Researcher: The target is the lysozyme inhibitor LprI N-terminal domain-containing protein from Marinomonas: MWSIKRNLMGAALVIMWSTHTFGNPLIEFGKRCLIAEQQLNQVAMQVNQRQQNHQQAQQVSQGIKQQIQHYETQQARLVTSLEECQQASKNTPYCHKVRDQHQQLNQLIRETKQALLDEEESVSLYSYELIRDDYEQKLARFQMRCRNSNQHYAFIQNPEAYSAVCHNEALKQTQTCSFL

The starting minibinder is: MSAIEAMEQLYREGKEKYAGDRPGLRRVKEAIAQLKRMIKEAIRAGTEPSPEELRAAFDEAVA

This is the structural model for those sequences.
């Protein structure tokens, strides 16, 4: 006459085994968010490296601009002398020197302006913009999916999922594993 | 290798190959401008061009 109890216990055990979940989706969520955060941190490091290269390229461009201004200042000092040579005499040794210096400065200014244009088209300037845009887009996606979501709130409050994903002190300090 | 790193490498290679060749250097710079547009469009789409796709586009544009 124990079969009724054993049958009820057996049916309950079967029901429990039949309702056993097939994996915890919050564990998978947490693992995906850790991977996304790691990728985001790698891109953030690339932004910092590109920013240093960008600053260096800006310094080079500024130096070229200063050289142009130097040549233009020197050329401006010749304007009065050149005008006098045009009005008075064209053939003195002094006026030949003034014309030669003015033409030389014209050539240097053109060449240095072309060097500035080439430097401003530098891949270092454009690479920083691209990696920054990539970082900003990845950051926005991470915040929407992994920080500002009902899934993250549920993940943080689920002891099984949190322990499985955030299982050491370094991981607990991540944004994925941090409480809001 | 990222798409941005692949583009940077292609630029360095092109500058070395066409050193002293002003028309060649201009084609290299124009090719890089095209790669930057490809990468920027891929970033908006949430995708990434392969290094092989970037090299092929670069070689065609420089030719």
């Amino acid at each position: 006459m124990w079969s009724i109890k054993r049958n009820l216990m057996g049916a309950a055990l079967v029901i429990m085994w039949s309702t056993h979940t097939f994996g915890n989706p919050l564990i998978e969520f947490g693992k995906r968010c850790l991977i996304a955060e790691q990728q985001l941190n790698q891109v953030a490091m690339q932004v910092n490296q590109r920013q240093q290269n960008h600053q260096q390229a800006q310094q080079v461009s500024q130096g070229i601009k200063q050289q142009i201004q130097h040549y233009e200042t020197q050329q401006a000092r010749l304007v009065t002398s050149l005008e006098e040579c045009q009005q008075a005499s064209k053939n003195t040794p002094y006026c030949h020197k003034v014309r030669d210096q003015h033409q030389q400065l014209n050539q240097l200014i053109r060449e240095t302006k072309q060097a500035l244009l080439d430097e401003e088209e530098s891949v270092s300037l454009y690479s920083y913009e691209l990696i920054r845009d990539d970082y900003e887009q990845k950051l926005a996606r991470f915040q929407m999916r992994c920080r500002n979501s009902n899934q993250h709130y549920a993940f943080i409050q689920n002891p099984e999922a949190y322990s499985a994903v955030c299982h050491n002190e370094a991981l607990k300090q991540t944004q994925t594993c941090s409480f809001l | 290798m990222s798409a941005i790193e692949a583009m940077e490498q292609l630029y360095r290679e092109g500058k070395e190959k066409y050193a002293g060749d002003r028309p060649g250097l201009r084609r290299v710079k124009e090719a890089i401008a095209q790669l930057k547009r490809m990468i920027k469009e891929a970033i908006r789409a949430g995708t990434e061009p392969s290094p092989e796709e970037l090299r092929a586009a670069f070689d065609e544009a420089v030719a």

Modeller: All structures and binding effects here are predicted by computation, not measured in a laboratory.

Researcher: What does Y11M, in the binder's first helix, do?

Modeller: Predicted binding is about the same, so the starting design remains the reference. Tyrosine rests against target V123, while methionine reaches both V123 and Y126 without evident benefit.

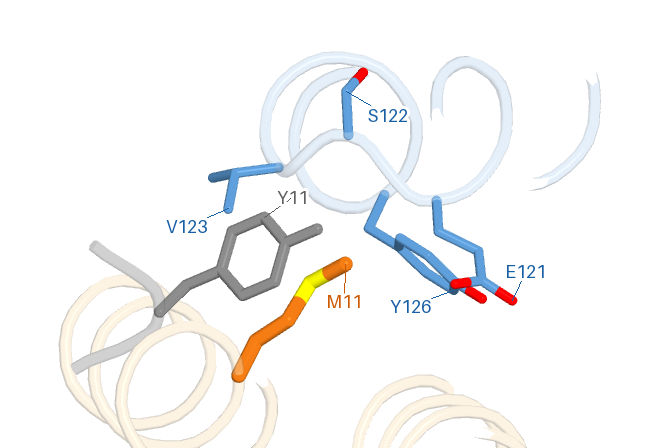
Y11M near target V123 and Y126, with the old side chain gray, the new one orange and target residues blue. Dashes in these pictures mark polar contacts in a single prediction; the discussion ignores those that don't recur across predictions.

Researcher: And I32L, I43P and R44I in helix 2?

Modeller: That variant is predicted to bind more weakly. Binder I43 lies against target L130 and D134, whereas I32 and R44 only graze the target. No reliable pose emerges afterward. Proline may disrupt the helix, though this trial doesn't isolate it.

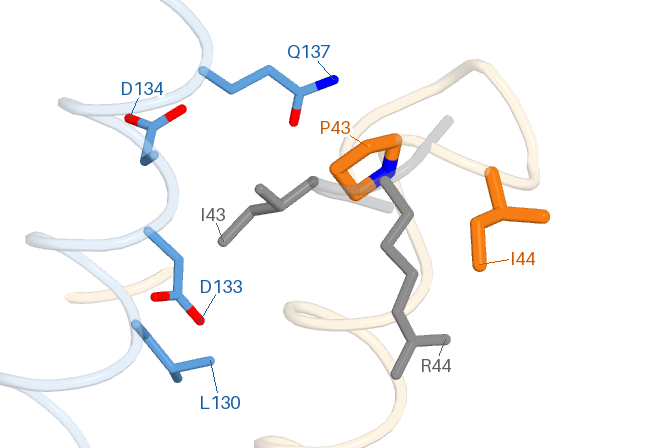
I43P and R44I beside target L130, D134 and Q137.

Researcher: What about M7I and I43K, with G46W in a loop?

Modeller: They are expected to reduce affinity sharply. Binder M7 and I43 both cover target L130, and G46 brushes target R141. The variant cannot be placed confidently. A charge beside that leucine or a bulky loop residue could be responsible.

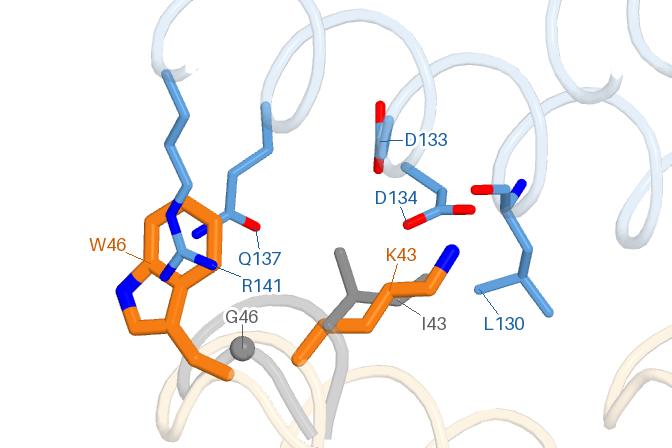
I43K and G46W near target L130, D134 and R141.

Researcher: How do E8Y, I32L and G46S fare?

Modeller: The calculation disfavors them. Binder E8 forms a salt bridge with target R50 and a hydrogen bond with target S127, while the other two positions hardly touch. The new pose is uncertain, but tyrosine lacks the charge for that bridge.

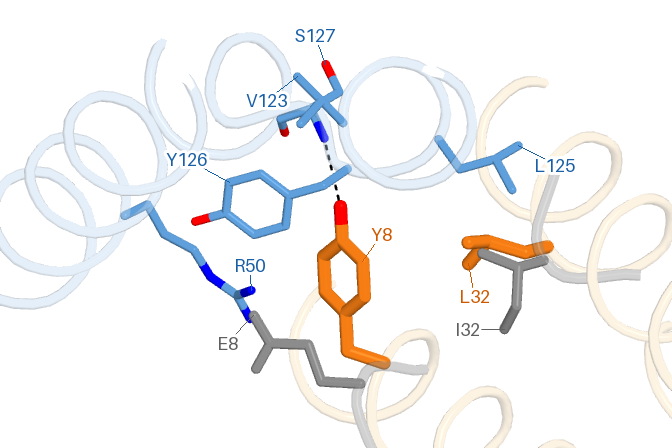
E8Y and I32L with target R50, V123, Y126 and S127.

Researcher: What of R22K in helix 2, P49A in a loop and A56E in helix 3?

Modeller: This design is predicted to bind more tightly and becomes the reference. None of these positions holds a steady target contact before or after, so the contacts don't explain the gain.

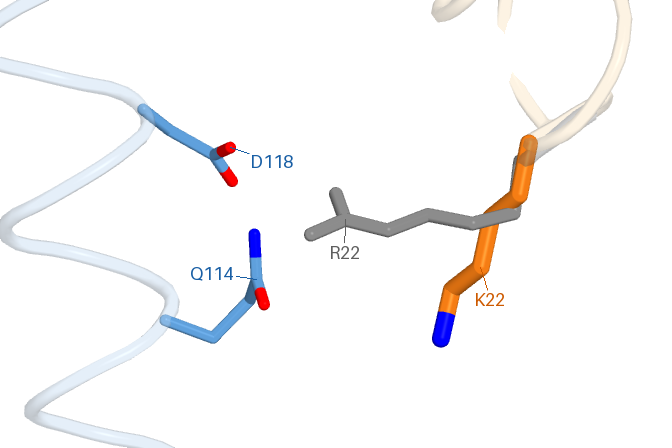
R22K with target Q114 and D118.

Researcher: What happens with E5K, K29F and K36E?

Modeller: They are predicted to diminish binding greatly. In the reference, binder K29 forms salt bridges with target D118 and E121, K36 leans on target L130, and E5 skims target R50. The variant has no dependable pose. Losing those bridges and putting lysine near arginine are both plausible costs.

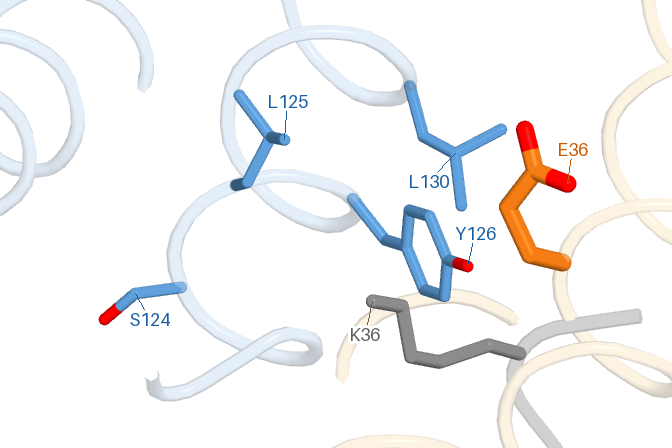
K36E beside target Y126 and L130.

Researcher: And the trial combining I4L, K29S and K36R?

Modeller: Expected affinity hardly changes, and the reference stays. The binder sits differently, however. Position 4 moves from target L130 and I131 to K113, L116 and L117, and position 36 from target L130 to L117, E120 and E121. Binder S29 lacks the former salt bridges and just brushes target L130.

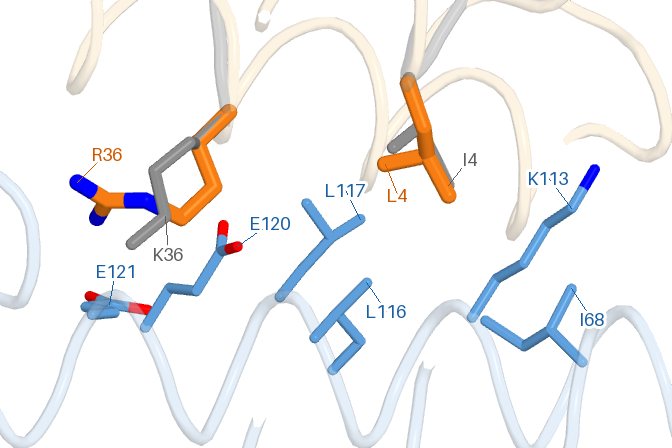
I4L and K36R with target K113, L116, L117, E120 and E121.

Researcher: What does K36A do alone?

Modeller: It is predicted to boost binding greatly and is carried forward. Lysine lay against target L130, whereas alanine meets target Y126 in a shifted pose. Binder Y11 gains packing and a hydrogen bond with target E120, and binder K15 forms a salt bridge to the same glutamate. Removing a long side chain may let the helices settle more snugly.

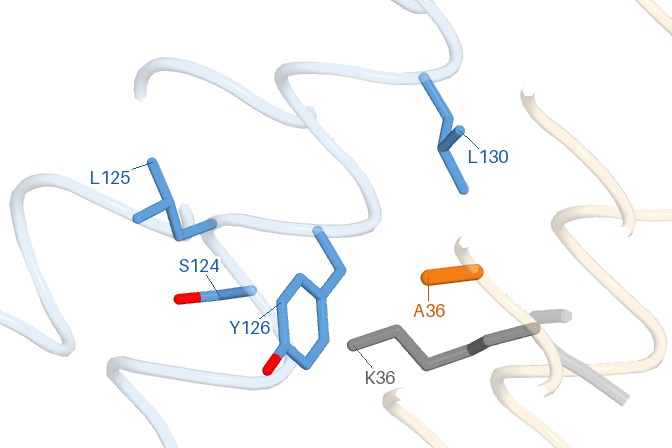
K36A near target Y126 and L130.

Researcher: How about K22R, E41A and R44N, all in helix 2?

Modeller: The calculation shows no real preference, so the reference stands. Either residue at 22 lies against target Q114 and L117, position 41 has no steady contact, and 44 still grazes target Q137. Binder K40 gains a salt bridge to target D133, without net benefit.

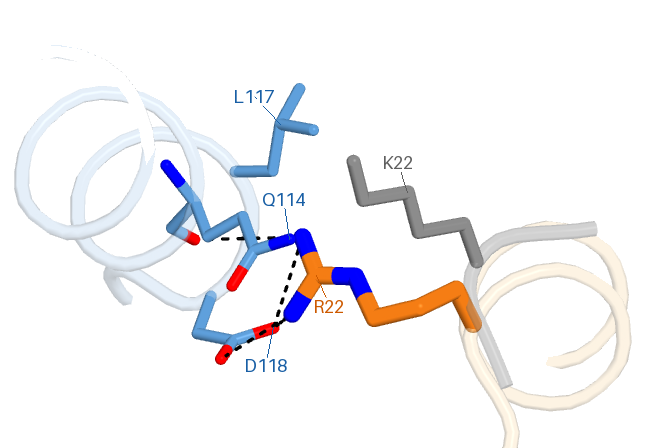
K22R beside target Q114, L117 and D118.

Researcher: And E8Q, in helix 1?

Modeller: The variant is predicted to bind far more weakly. Glutamine resembles glutamate in size and can still hydrogen-bond, yet no trustworthy pose remains. Since this substitution comes alone, it suggests that the charge pairing with target R50 anchors the interface.

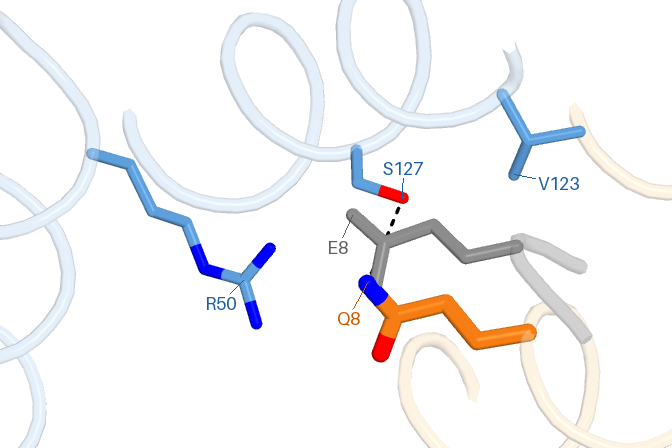
E8Q with target R50 and S127.

Researcher: What does reversing a charge with R44D do?

Modeller: Predicted affinity stays level, and the substitution isn't kept. Both side chains only skim target Q137, which may explain the tolerance. The bridge from binder K40 to target D133 appears again.

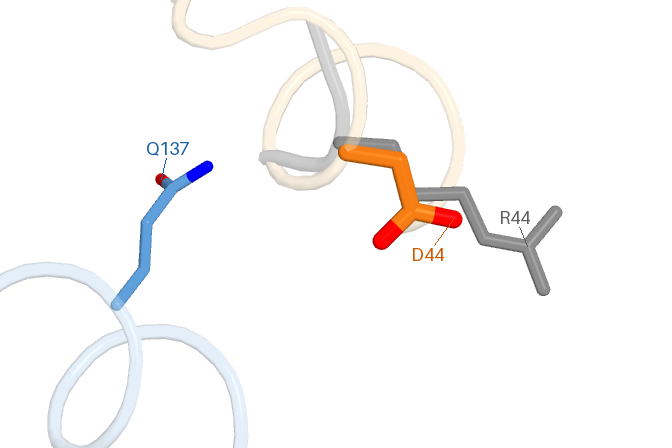
R44D near target Q137.

Researcher: And K29H, in helix 2?

Modeller: Binding is expected to be much the same, so lysine stays. It forms a salt bridge with target E119 and hydrogen bonds to the backbone of target L117 and E119. Histidine makes only glancing contact, and binder Y11 loses its hydrogen bond to target E120. The contacts don't explain why this costs so little.

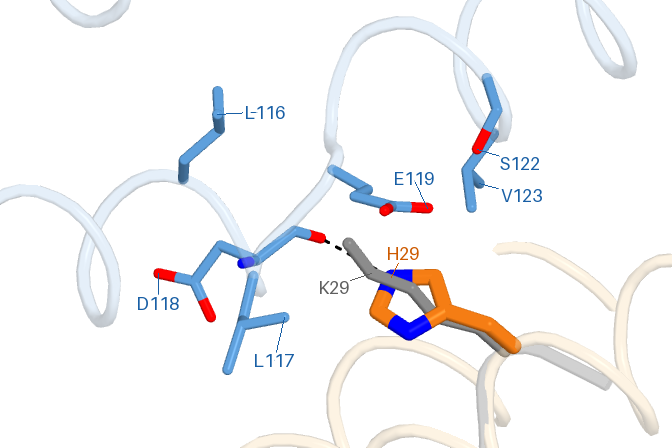
K29H among target L117, E119, S122 and V123.

Researcher: What comes of E5D, E8W and A33Y?

Modeller: The calculation strongly disfavors them. Tryptophan removes the charge that pairs with target R50, and tyrosine may crowd target Y126, where binder A33 fitted. Binder E5 had only grazed target Q46 and R50. The resulting pose is unresolved, and the three effects can't be separated.

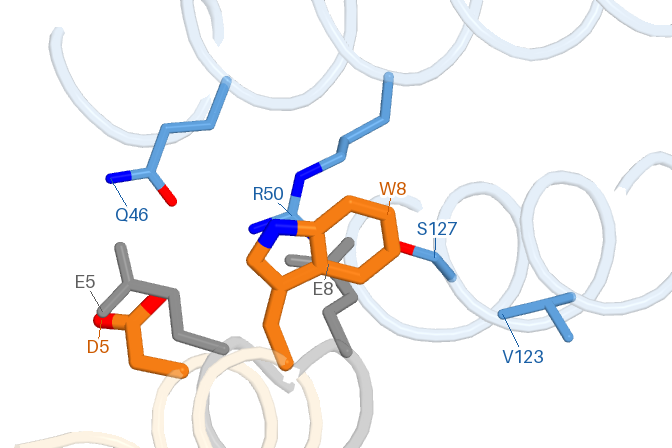
E8W and E5D near target Q46, R50 and S127.

Researcher: What about K22S, K29F and R44V?

Modeller: Together they are expected to reduce affinity. The binder adopts another pose, with position 22 leaving target Q114 and L117 to hydrogen-bond with D133 and Q137. Position 29 trades its polar contacts for packing against target S127, E129 and L130, and 44 brushes target Q114. These contacts apparently don't compensate for the old arrangement.

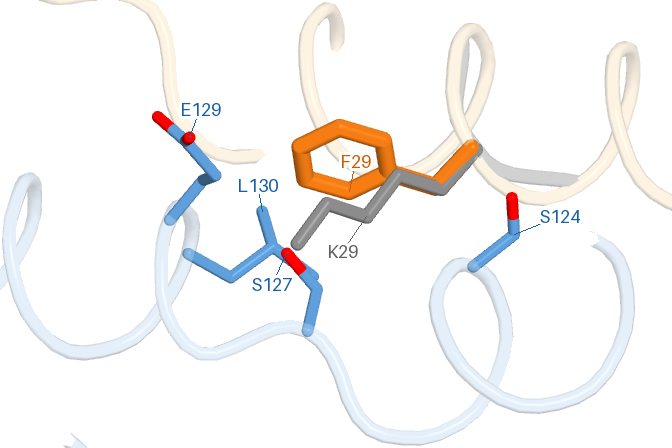
K29F with target S127, E129 and L130.

Researcher: And I4M, I32L and R44Y?

Modeller: Predicted binding is essentially unchanged, leaving the reference in place. Binder M4 keeps target L130 and I131 but loses S127, L32 adds target S122, and Y44 lies against target D133 and Q137. Elsewhere, binder K15 gains a bridge to target D118 while Y11 lets go of target E120. Gains and losses may cancel.

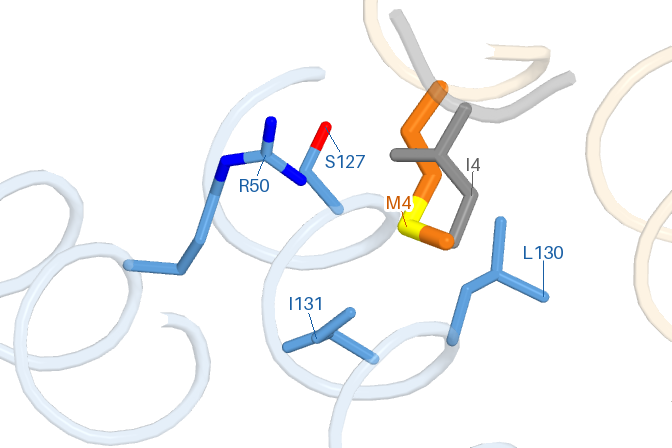
I4M beside target S127, L130 and I131.

Researcher: How do E5D and M7L in helix 1 fare with L25K in helix 2?

Modeller: They are expected to enhance affinity, and all are kept. Two marginal contacts become salt bridges, binder D5 with target R50 and binder K25 with target D118. Binder K15 also settles against that aspartate. These gains may outweigh L7's looser contact with target S127 and L130 and some lost contacts at binder Y11, K22 and K29, though no single substitution can be credited.

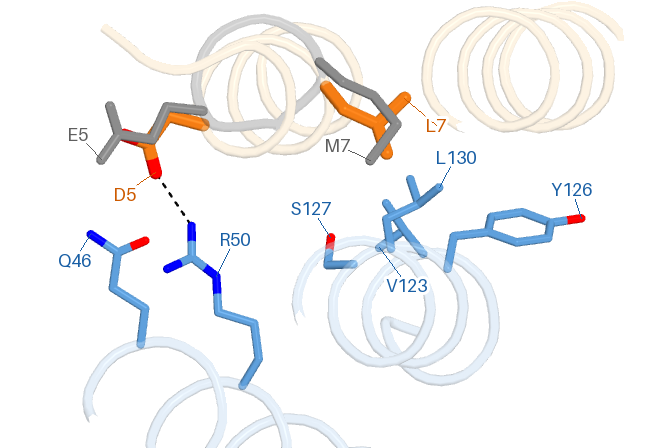
M7L and E5D with target R50, S127 and L130.

Researcher: What happens with I39L, K40Y and I43A in helix 2?

Modeller: This design is predicted to bind much more weakly. All three original side chains press against target L130. Binder I43 also meets target D133 and D134, with a backbone hydrogen bond to target Q137. No convincing pose survives, perhaps because the snug cover over L130 is reshaped.

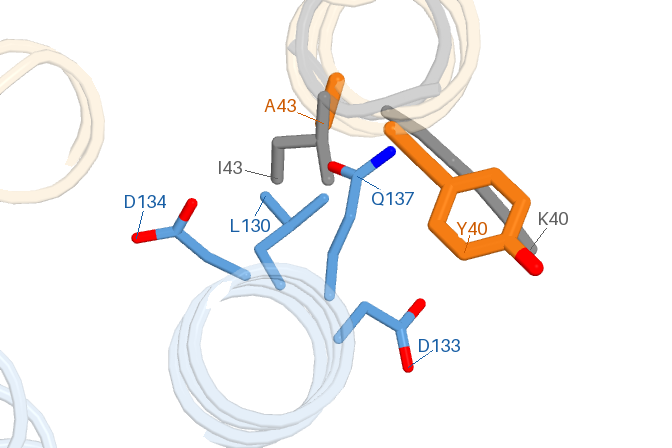
I43A and K40Y near target L130, D133, D134 and Q137.

Researcher: Which design comes out best?

Modeller: The one carrying E5D, M7L, R22K, L25K, K36A, P49A and A56E, which is predicted to bind far more tightly than the start, with a confidently modelled interface: MSAIDALEQLYREGKEKYAGDKPGKRRVKEAIAQLARMIKEAIRAGTEASPEELREAFDEAVA

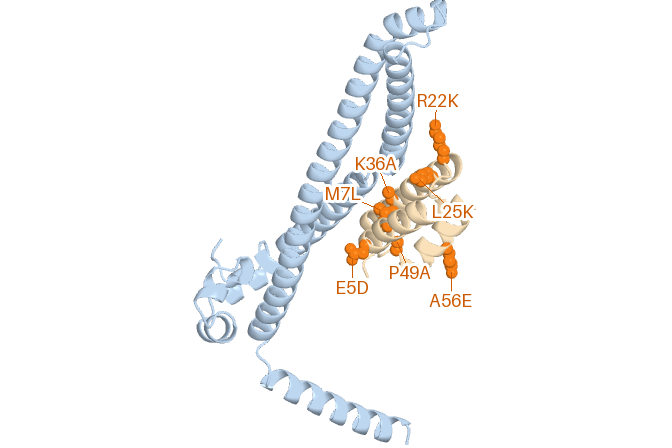
The final complex, with the target pale blue, the binder pale orange and side chains that differ from the start as orange spheres.

Researcher: What does this target want from a binder?

Modeller: The predictions favor nonpolar packing flanked by matched charges. Binder I4, I39, I43 and the long side chain of K40 gather around target L130. Binder Y11 and I32 cover target V123, and small residues at 33 and 36 fit against target Y126, with alanine at 36 the clearest single gain.

On one flank, the predictions favor acids facing target R50, especially E8, with D5 alongside. On the other, binder lysines 15, 25 and 29 meet target E120, D118 and E119, respectively, although histidine is tolerated at 29. Position 44 accepts varied side chains.

They argue against removing the charge at 8. Replacing I43 with proline, lysine or alanine, putting phenylalanine at 29 and enlarging A33 also look unfavorable, though that evidence comes only from combined substitutions.